The target is a bacterial lysozyme: MEISNKGLECIKQYEGLKLKVYPDPATGGIPWTIGYGHTKGVKKGDVITEQQAEAFLQDDLQPVYTTLRQWVNVPLNQGQFDALCSFIFNCGSGNFSGSTLLKKLNQGDYKGAAAEFSRWNKAAGKAMRGLDNRRASERQMFLS

Starting binder: KFSEEERETYREFLREYFDGFDNFTEETFEKFIEALENYDLSDLKNFSSKDKLEFLKEIAEEVQ

Structure prediction before any mutation:
Amino acid sequence: MEISNKGLECIKQYEGLKLKVYPDPATGGIPWTIGYGHTKGVKKGDVITEQQAEAFLQDDLQPVYTTLRQWVNVPLNQGQFDALCSFIFNCGSGNFSGSTLLKKLNQGDYKGAAAEFSRWNKAAGKAMRGLDNRRASERQMFLS
Amino acid sequence: KFSEEERETYREFLREYFDGFDNFTEETFEKFIEALENYDLSDLKNFSSKDKLEFLKEIAEEVQ
């Protein structure tokens, strides 16, 4: 199973597009970021096209698919798959694999798993409006 | 407490990446720095550069 166009648009909406490289705010440099959150092989001064950014996004989704195949033991419809792709892309496979969301999902408790998205809204202890909005969109897509 | 070097790094980052920076007074920047001091910034290491940037932007918006 692969992410749908609706799921891709969700990721693109919340990651945003940068065609010129930008630095990590905590380091002032590495990891350099470009496209839709892509960091692998990115160097200071890089510039890409939208087509290249799309290709990077497709590549960066491959480990996300691997994570879902490895950890999810229940059937997923397309909306559920897309929502989990967006969640893992943002929060990471480690956070997903250890989550109560995954535990409830693997028990067949889809509604309970949907309710877990909103708990993932903080950075450094700050409730982030952007993360609240992203989690709500992911939950809505999961329940669609 | 942030050093003068650290403060200038944040100022330059906001100038480059925060659209509302043109309206930042020195007073607003001091409020931004004071707000940052309330968070454990070591936890940001686990977040993407984009999410770190959004963290800084949300604080900048809140202090204006």

All structures and binding effects here are computed predictions, not measurements.

## Mutant 1

Q: Binder loop residue Asp43 rests against target Ala124. What does Asp43Lys do?

A: It is predicted to weaken binding greatly. Lysine still meets Ala124, but binder Ser49 loses its hydrogen bond to target Asp24. Positive charge may be unwelcome near target Lys122 and Lys126.

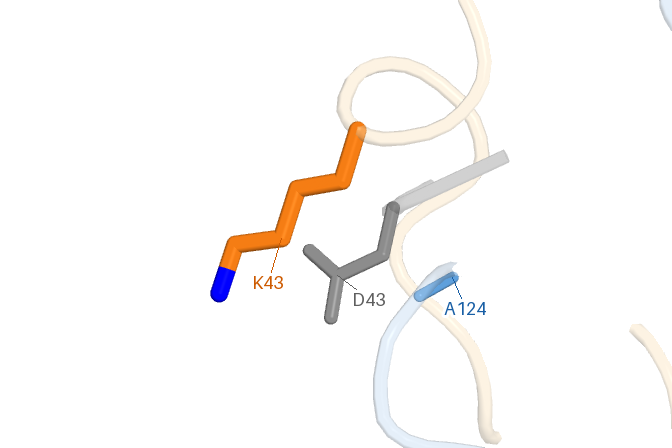
Asp43Lys beside target Ala124, with the old side chain gray, the new one orange and the target blue. The close-ups each come from a single predicted structure, whose polar contacts are dashed; only those that persist from model to model count as bonds in the text.

## Mutant 2

Q: Binder Phe13 (helix 1) covers target Pro23, Asp24 and Pro25, while binder Phe55 (helix 3) meets target Ala123, Ala124, Lys126 and Met128. How does Phe13Met/Phe55Ala fare?

A: Predicted affinity is far lower, and no reliable pose emerges. Removing both rings probably strips packing from two patches.

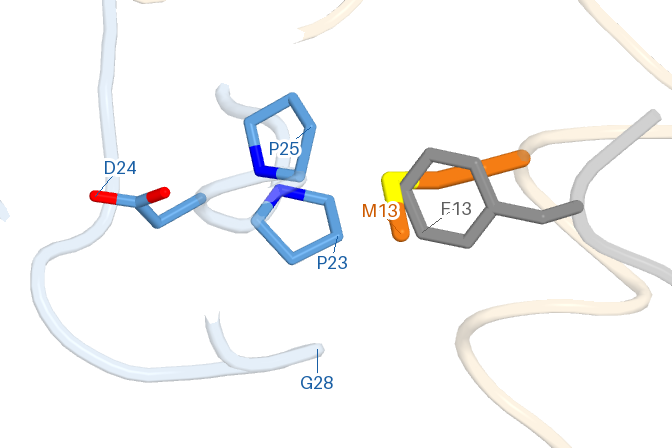
Phe13Met with target Pro23, Asp24, Pro25 and Gly28.

## Mutant 3

Q: What if Phe13Leu alone replaces the ring over target Pro23, Asp24 and Pro25?

A: The swap is computed to be very unfavorable. Leucine keeps only the prolines, and binder Tyr17 leaves target Tyr22. A flat aromatic face likely suits proline rings better.

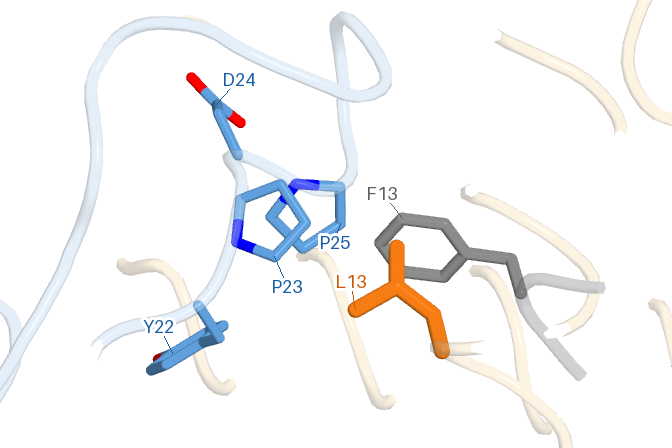
Phe13Leu with target Tyr22, Pro23, Asp24 and Pro25.

## Mutant 4

Q: Binder Glu12, in helix 1, has no lasting target contact. Does Glu12Gly matter?

A: It is predicted to strengthen binding, and this mutant becomes the current lead. Glycine has no lasting contact either, so its contacts do not explain the gain.

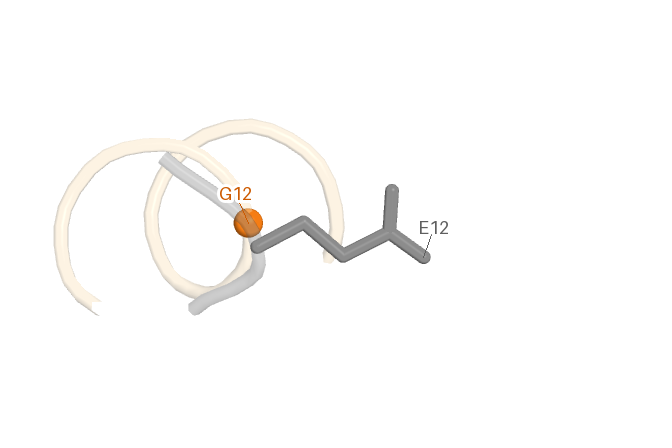
Glu12Gly, with no target residue close enough to draw.

## Mutant 5

Q: Binder Tyr17 (helix 1) touches target Tyr22. In the binder's loop, Tyr39 meets target Ala124 and Lys126, and Leu44 meets target Ala123 and Ala124. What follows from Tyr17Met/Tyr39Ser/Leu44Trp?

A: Predicted affinity is much lower than the current lead's. Methionine keeps Tyr22, serine disengages, and tryptophan lies against target Ala26 and Ala124. Disturbed loop packing may be responsible, though no swap is isolated.

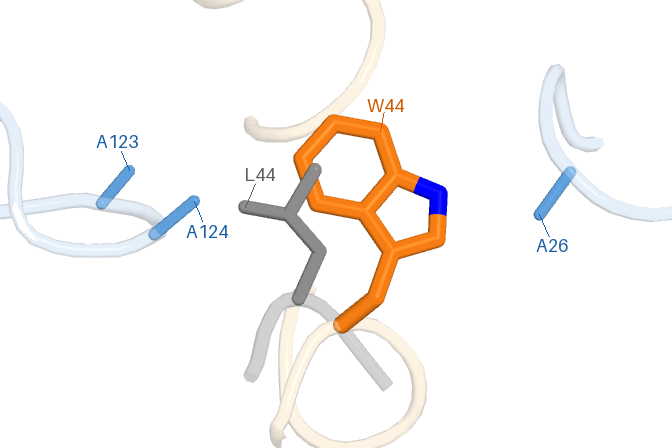
Leu44Trp with target Ala26, Ala123 and Ala124.

## Mutant 6

Q: Binder loop residue Leu41 has no consistent target partner. What does Leu41Tyr bring?

A: It is predicted to be very harmful. Tyrosine only grazes target Ala26, while binder Phe13, Tyr17 and Asp43 lose target Gly28, Tyr22 and Ala124, respectively. The ring seems to fit poorly in this setting.

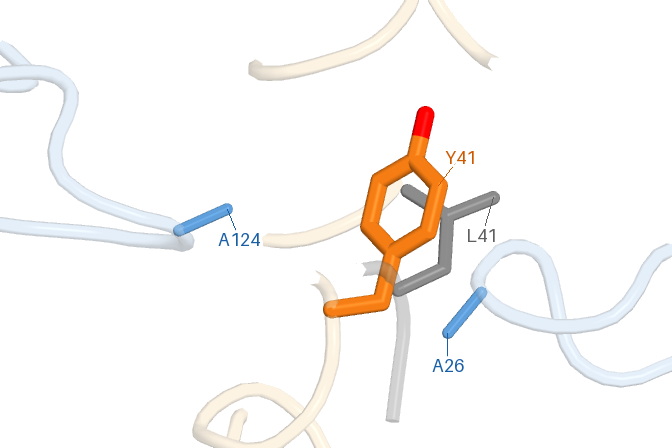
Leu41Tyr near target Ala26 and Ala124, with the old binder overlaid on the new pose.

## Mutant 7

Q: In the current lead, binder Phe13 touches target Gly28 as well as Pro23, Asp24 and Pro25. How does Phe13Leu fare here?

A: It is predicted to weaken binding. Leucine retains only Pro25, again suggesting that this patch prefers a ring.

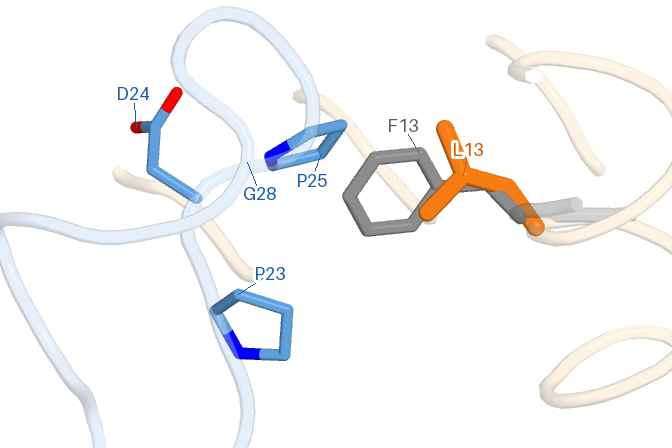
Phe13Leu with target Pro23, Asp24, Pro25 and Gly28.

## Mutant 8

Q: In the binder's loop, Tyr39 lies against target Ala124 and Lys126, and its neighbor Asp40 brushes Ala124. What about Tyr39Asp/Asp40Thr?

A: The pair is computed to be strongly unfavorable. The new aspartate only skims Ala124, and threonine finds no stable partner. A short, charged side chain probably cannot replace tyrosine's broad surface.

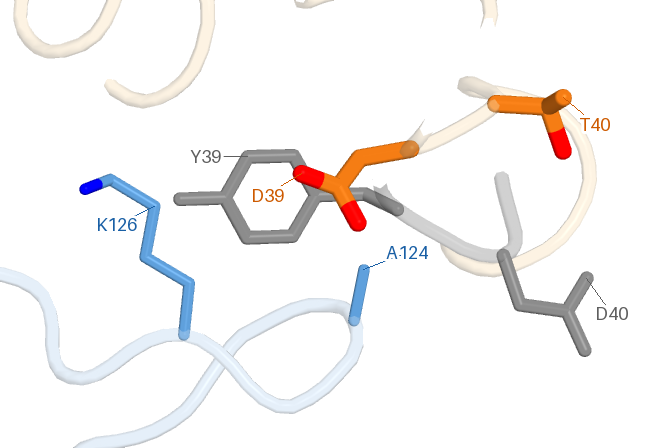
Tyr39Asp/Asp40Thr with target Ala124 and Lys126.

## Mutant 9

Q: Binder helix 3 forms salt bridges from Lys52 to target Asp24, Glu61 to target Arg129, and Glu62 to target Lys126 and Arg129. What does Lys52Gln/Glu61Phe/Glu62Val do?

A: Predicted affinity is far lower, with no dependable pose. Losing these complementary charges together is a plausible cause.

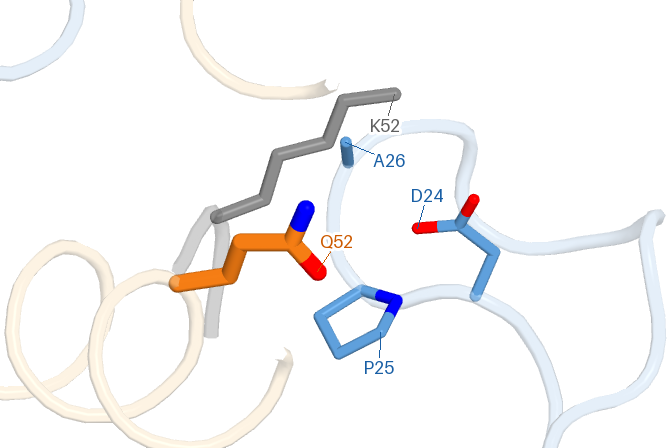
Lys52Gln with target Asp24, Pro25 and Ala26.

## Mutant 10

Q: Binder Leu44 touches target Ala123 and Ala124. Binder Glu58 (helix 3) meets target Met128 and hydrogen-bonds to the target backbone at Arg129 and Gly130. How does Leu44Ala/Glu58Pro compare?

A: It is predicted to weaken binding sharply, and the binder cannot be placed reliably. Proline may distort the helix, while alanine offers less nonpolar surface.

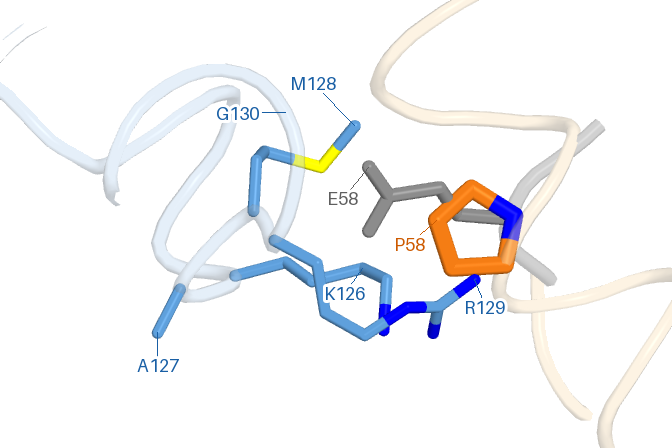
Glu58Pro overlaid on the earlier design's pose, with target Lys126 through Gly130.

## Mutant 11

Q: Binder Phe13 and Lys52 both touch target Asp24 and Pro25, with the lysine forming a salt bridge. What comes of Phe13Val/Lys52Phe?

A: The combination is predicted to be very harmful and yields no trustworthy pose. It likely costs this target loop both ring packing and a charge partner.

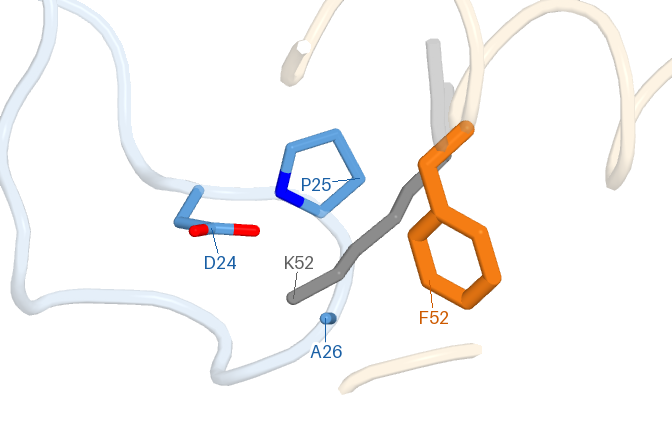
Lys52Phe with target Asp24, Pro25 and Ala26.

## Mutant 12

Q: Binder Phe13 covers the target's Pro23 loop, and binder Tyr39 meets target Ala124 and Lys126. What is the effect of Phe13Leu/Tyr39Leu?

A: Predicted affinity is much lower. The pose shifts, with Leu13 holding only target Pro25 and Leu39 scarcely reaching Ala124. Nonpolar character alone appears insufficient.

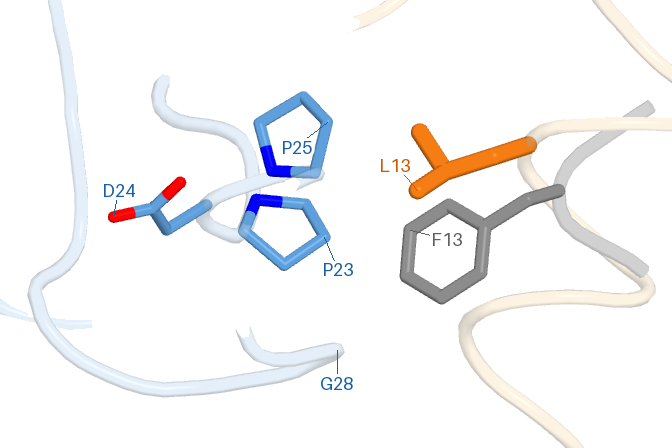
Phe13Leu with target Pro23, Asp24, Pro25 and Gly28.

## Mutant 13

Q: In binder helix 1, Thr9 grazes target Pro25 and Tyr17 meets target Tyr22. Binder loop residue Phe47 touches target Lys122 and Ala123. How does Thr9Val/Tyr17Trp/Phe47Glu fare?

A: It is computed to be highly unfavorable. Valine makes no lasting contact, tryptophan adds target Lys18, and glutamate keeps only Ala123. Trading a packing ring for a charge may hurt, but the swaps cannot be separated.

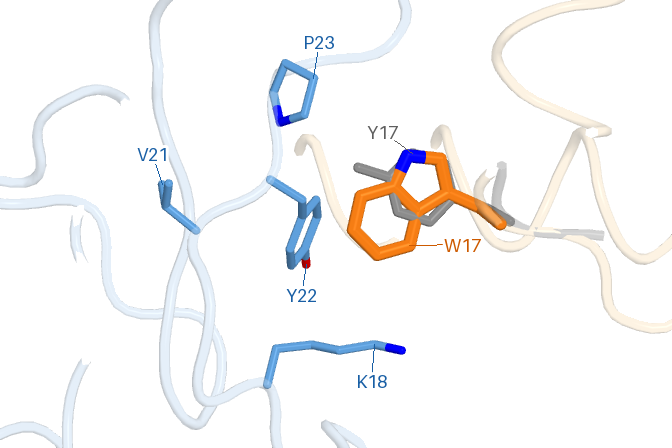
Tyr17Trp with target Lys18, Val21, Tyr22 and Pro23.

## Mutant 14

Q: In binder helix 1, Tyr10 has no regular partner, while Phe13 touches target Pro23, Asp24, Pro25 and Gly28. What does Tyr10Ile/Phe13Tyr do?

A: Predicted affinity is higher, and both swaps join the current lead. In a shifted pose, isoleucine meets target Thr27 and Gly28, while tyrosine keeps both prolines and hydrogen-bonds to the Pro23 backbone. Binder Glu5 gains a salt bridge to target Lys44. Together these may outweigh contacts lost by binder Tyr17 and Ser49.

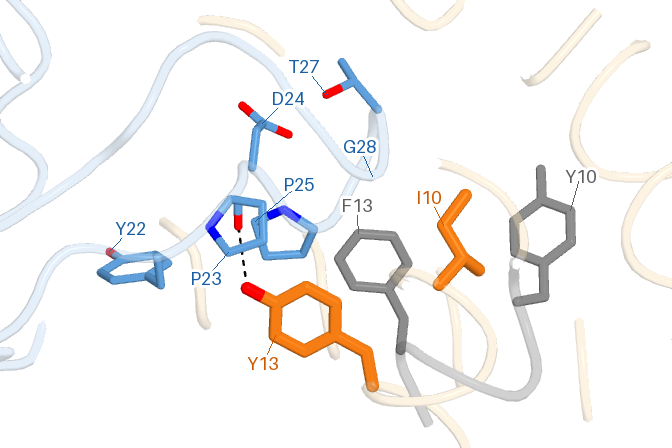
Tyr10Ile/Phe13Tyr with target Pro23, Pro25, Thr27 and Gly28.

## Mutant 15

Q: Binder Tyr17 now brushes target Lys18, binder Asp40 skims target Ala124, and binder Leu44 rests on target Ala123. What about Tyr17Leu/Asp40Glu/Leu44Gln?

A: It is predicted to weaken binding greatly. Leucine and glutamine disengage, while glutamate still skims Ala124. The pose moves, and the binder's N-terminal end loses target Thr27, Gly28 and Lys44, which probably contributes.

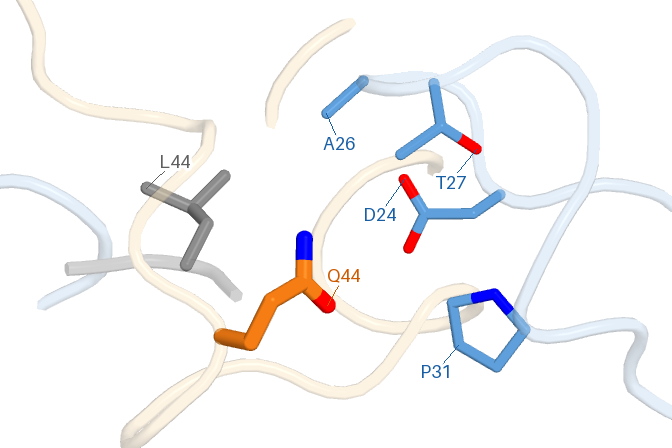
Leu44Gln near target Asp24, Ala26, Thr27 and Pro31, with the old binder overlaid on the new pose.

## Mutant 16

Q: Binder Tyr13 hydrogen-bonds to the target backbone at Pro23, as binder Glu54 (helix 3) does at Arg129 and Gly130. Binder Leu44 touches target Ala123. What follows from Tyr13Phe/Leu44Phe/Glu54Gln?

A: The set is computed to be very unfavorable. Phe13 keeps the prolines, Phe44 moves to target Ala26, and Gln54 retains only target Met128. The lost hydrogen bonds may matter, as may a pose shift that again detaches the binder's N-terminal end.

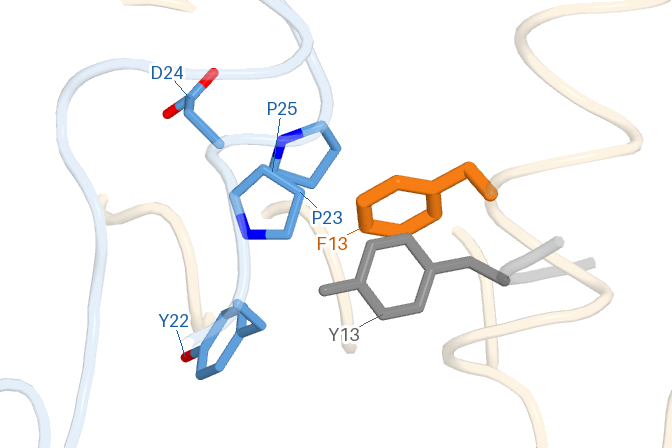
Tyr13Phe with target Tyr22, Pro23, Asp24 and Pro25.

## Mutant 17

Q: Binder Leu41 grazes target Ala26. In binder helix 3, Ser49 hydrogen-bonds to target Tyr22, and Asp51 to target Asn90. How does Leu41Tyr/Ser49Phe/Asp51Glu fare?

A: The trio is predicted to be helpful and joins the current lead. Tyrosine hydrogen-bonds to target Asp24 and nestles against target Ala26, Thr27 and Pro31. Phenylalanine covers target Lys18, Tyr22 and Pro25. The longer glutamate keeps Asn90 and adds a salt bridge to target Arg134. No single swap can be credited, but the pose adopted in mutant 14 may accommodate Tyr41 better than mutant 6 does.

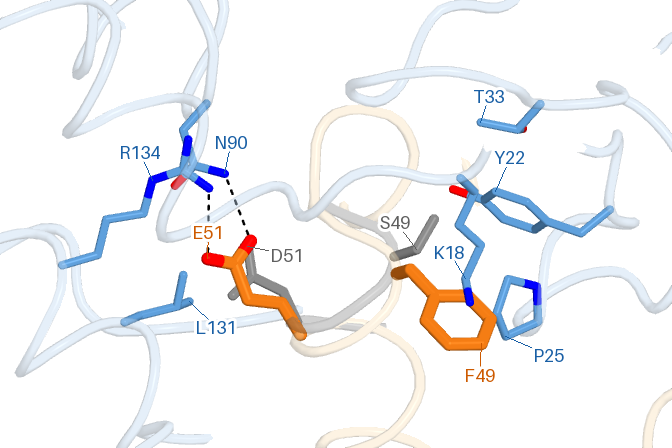
Ser49Phe/Asp51Glu with target Lys18, Tyr22, Pro25, Asn90 and Arg134.

## What this target wants

The best design carries Tyr10Ile/Glu12Gly/Phe13Tyr/Leu41Tyr/Ser49Phe/Asp51Glu, and its predicted affinity is far higher than the starting binder's.

Final binder: KFSEEERETIRGYLREYFDGFDNFTEETFEKFIEALENYDYSDLKNFSFKEKLEFLKEIAEEVQ

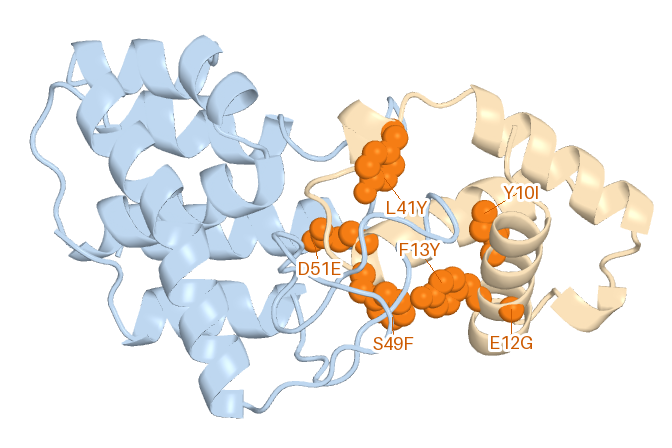
The final complex, with the target pale blue, the binder pale orange and side chains that differ from the start as orange spheres.

Along the target loop from Tyr22 to Pro31, the predictions favor an aromatic ring at binder position 13, best as tyrosine paired with Ile10. Binder Tyr41 and Phe49 add packing in that setting, and binder Lys52 pairs with target Asp24. Binder Gly12 is favored without a direct contact.

Along target Ala123 to Arg134, they favor keeping bulky packing residues: binder Tyr39, Leu44, Phe47 and Phe55. Acidic side chains suit this basic stretch, with binder Glu51 and Glu62 forming salt bridges and Glu54 hydrogen-bonding to the target backbone.

They argue against leucine at binder position 13, lysine at 43, and tyrosine at 41 without its accompanying swaps. Combined swaps also caution against shrinking the packing rings, removing salt bridges, or putting proline in helix 3.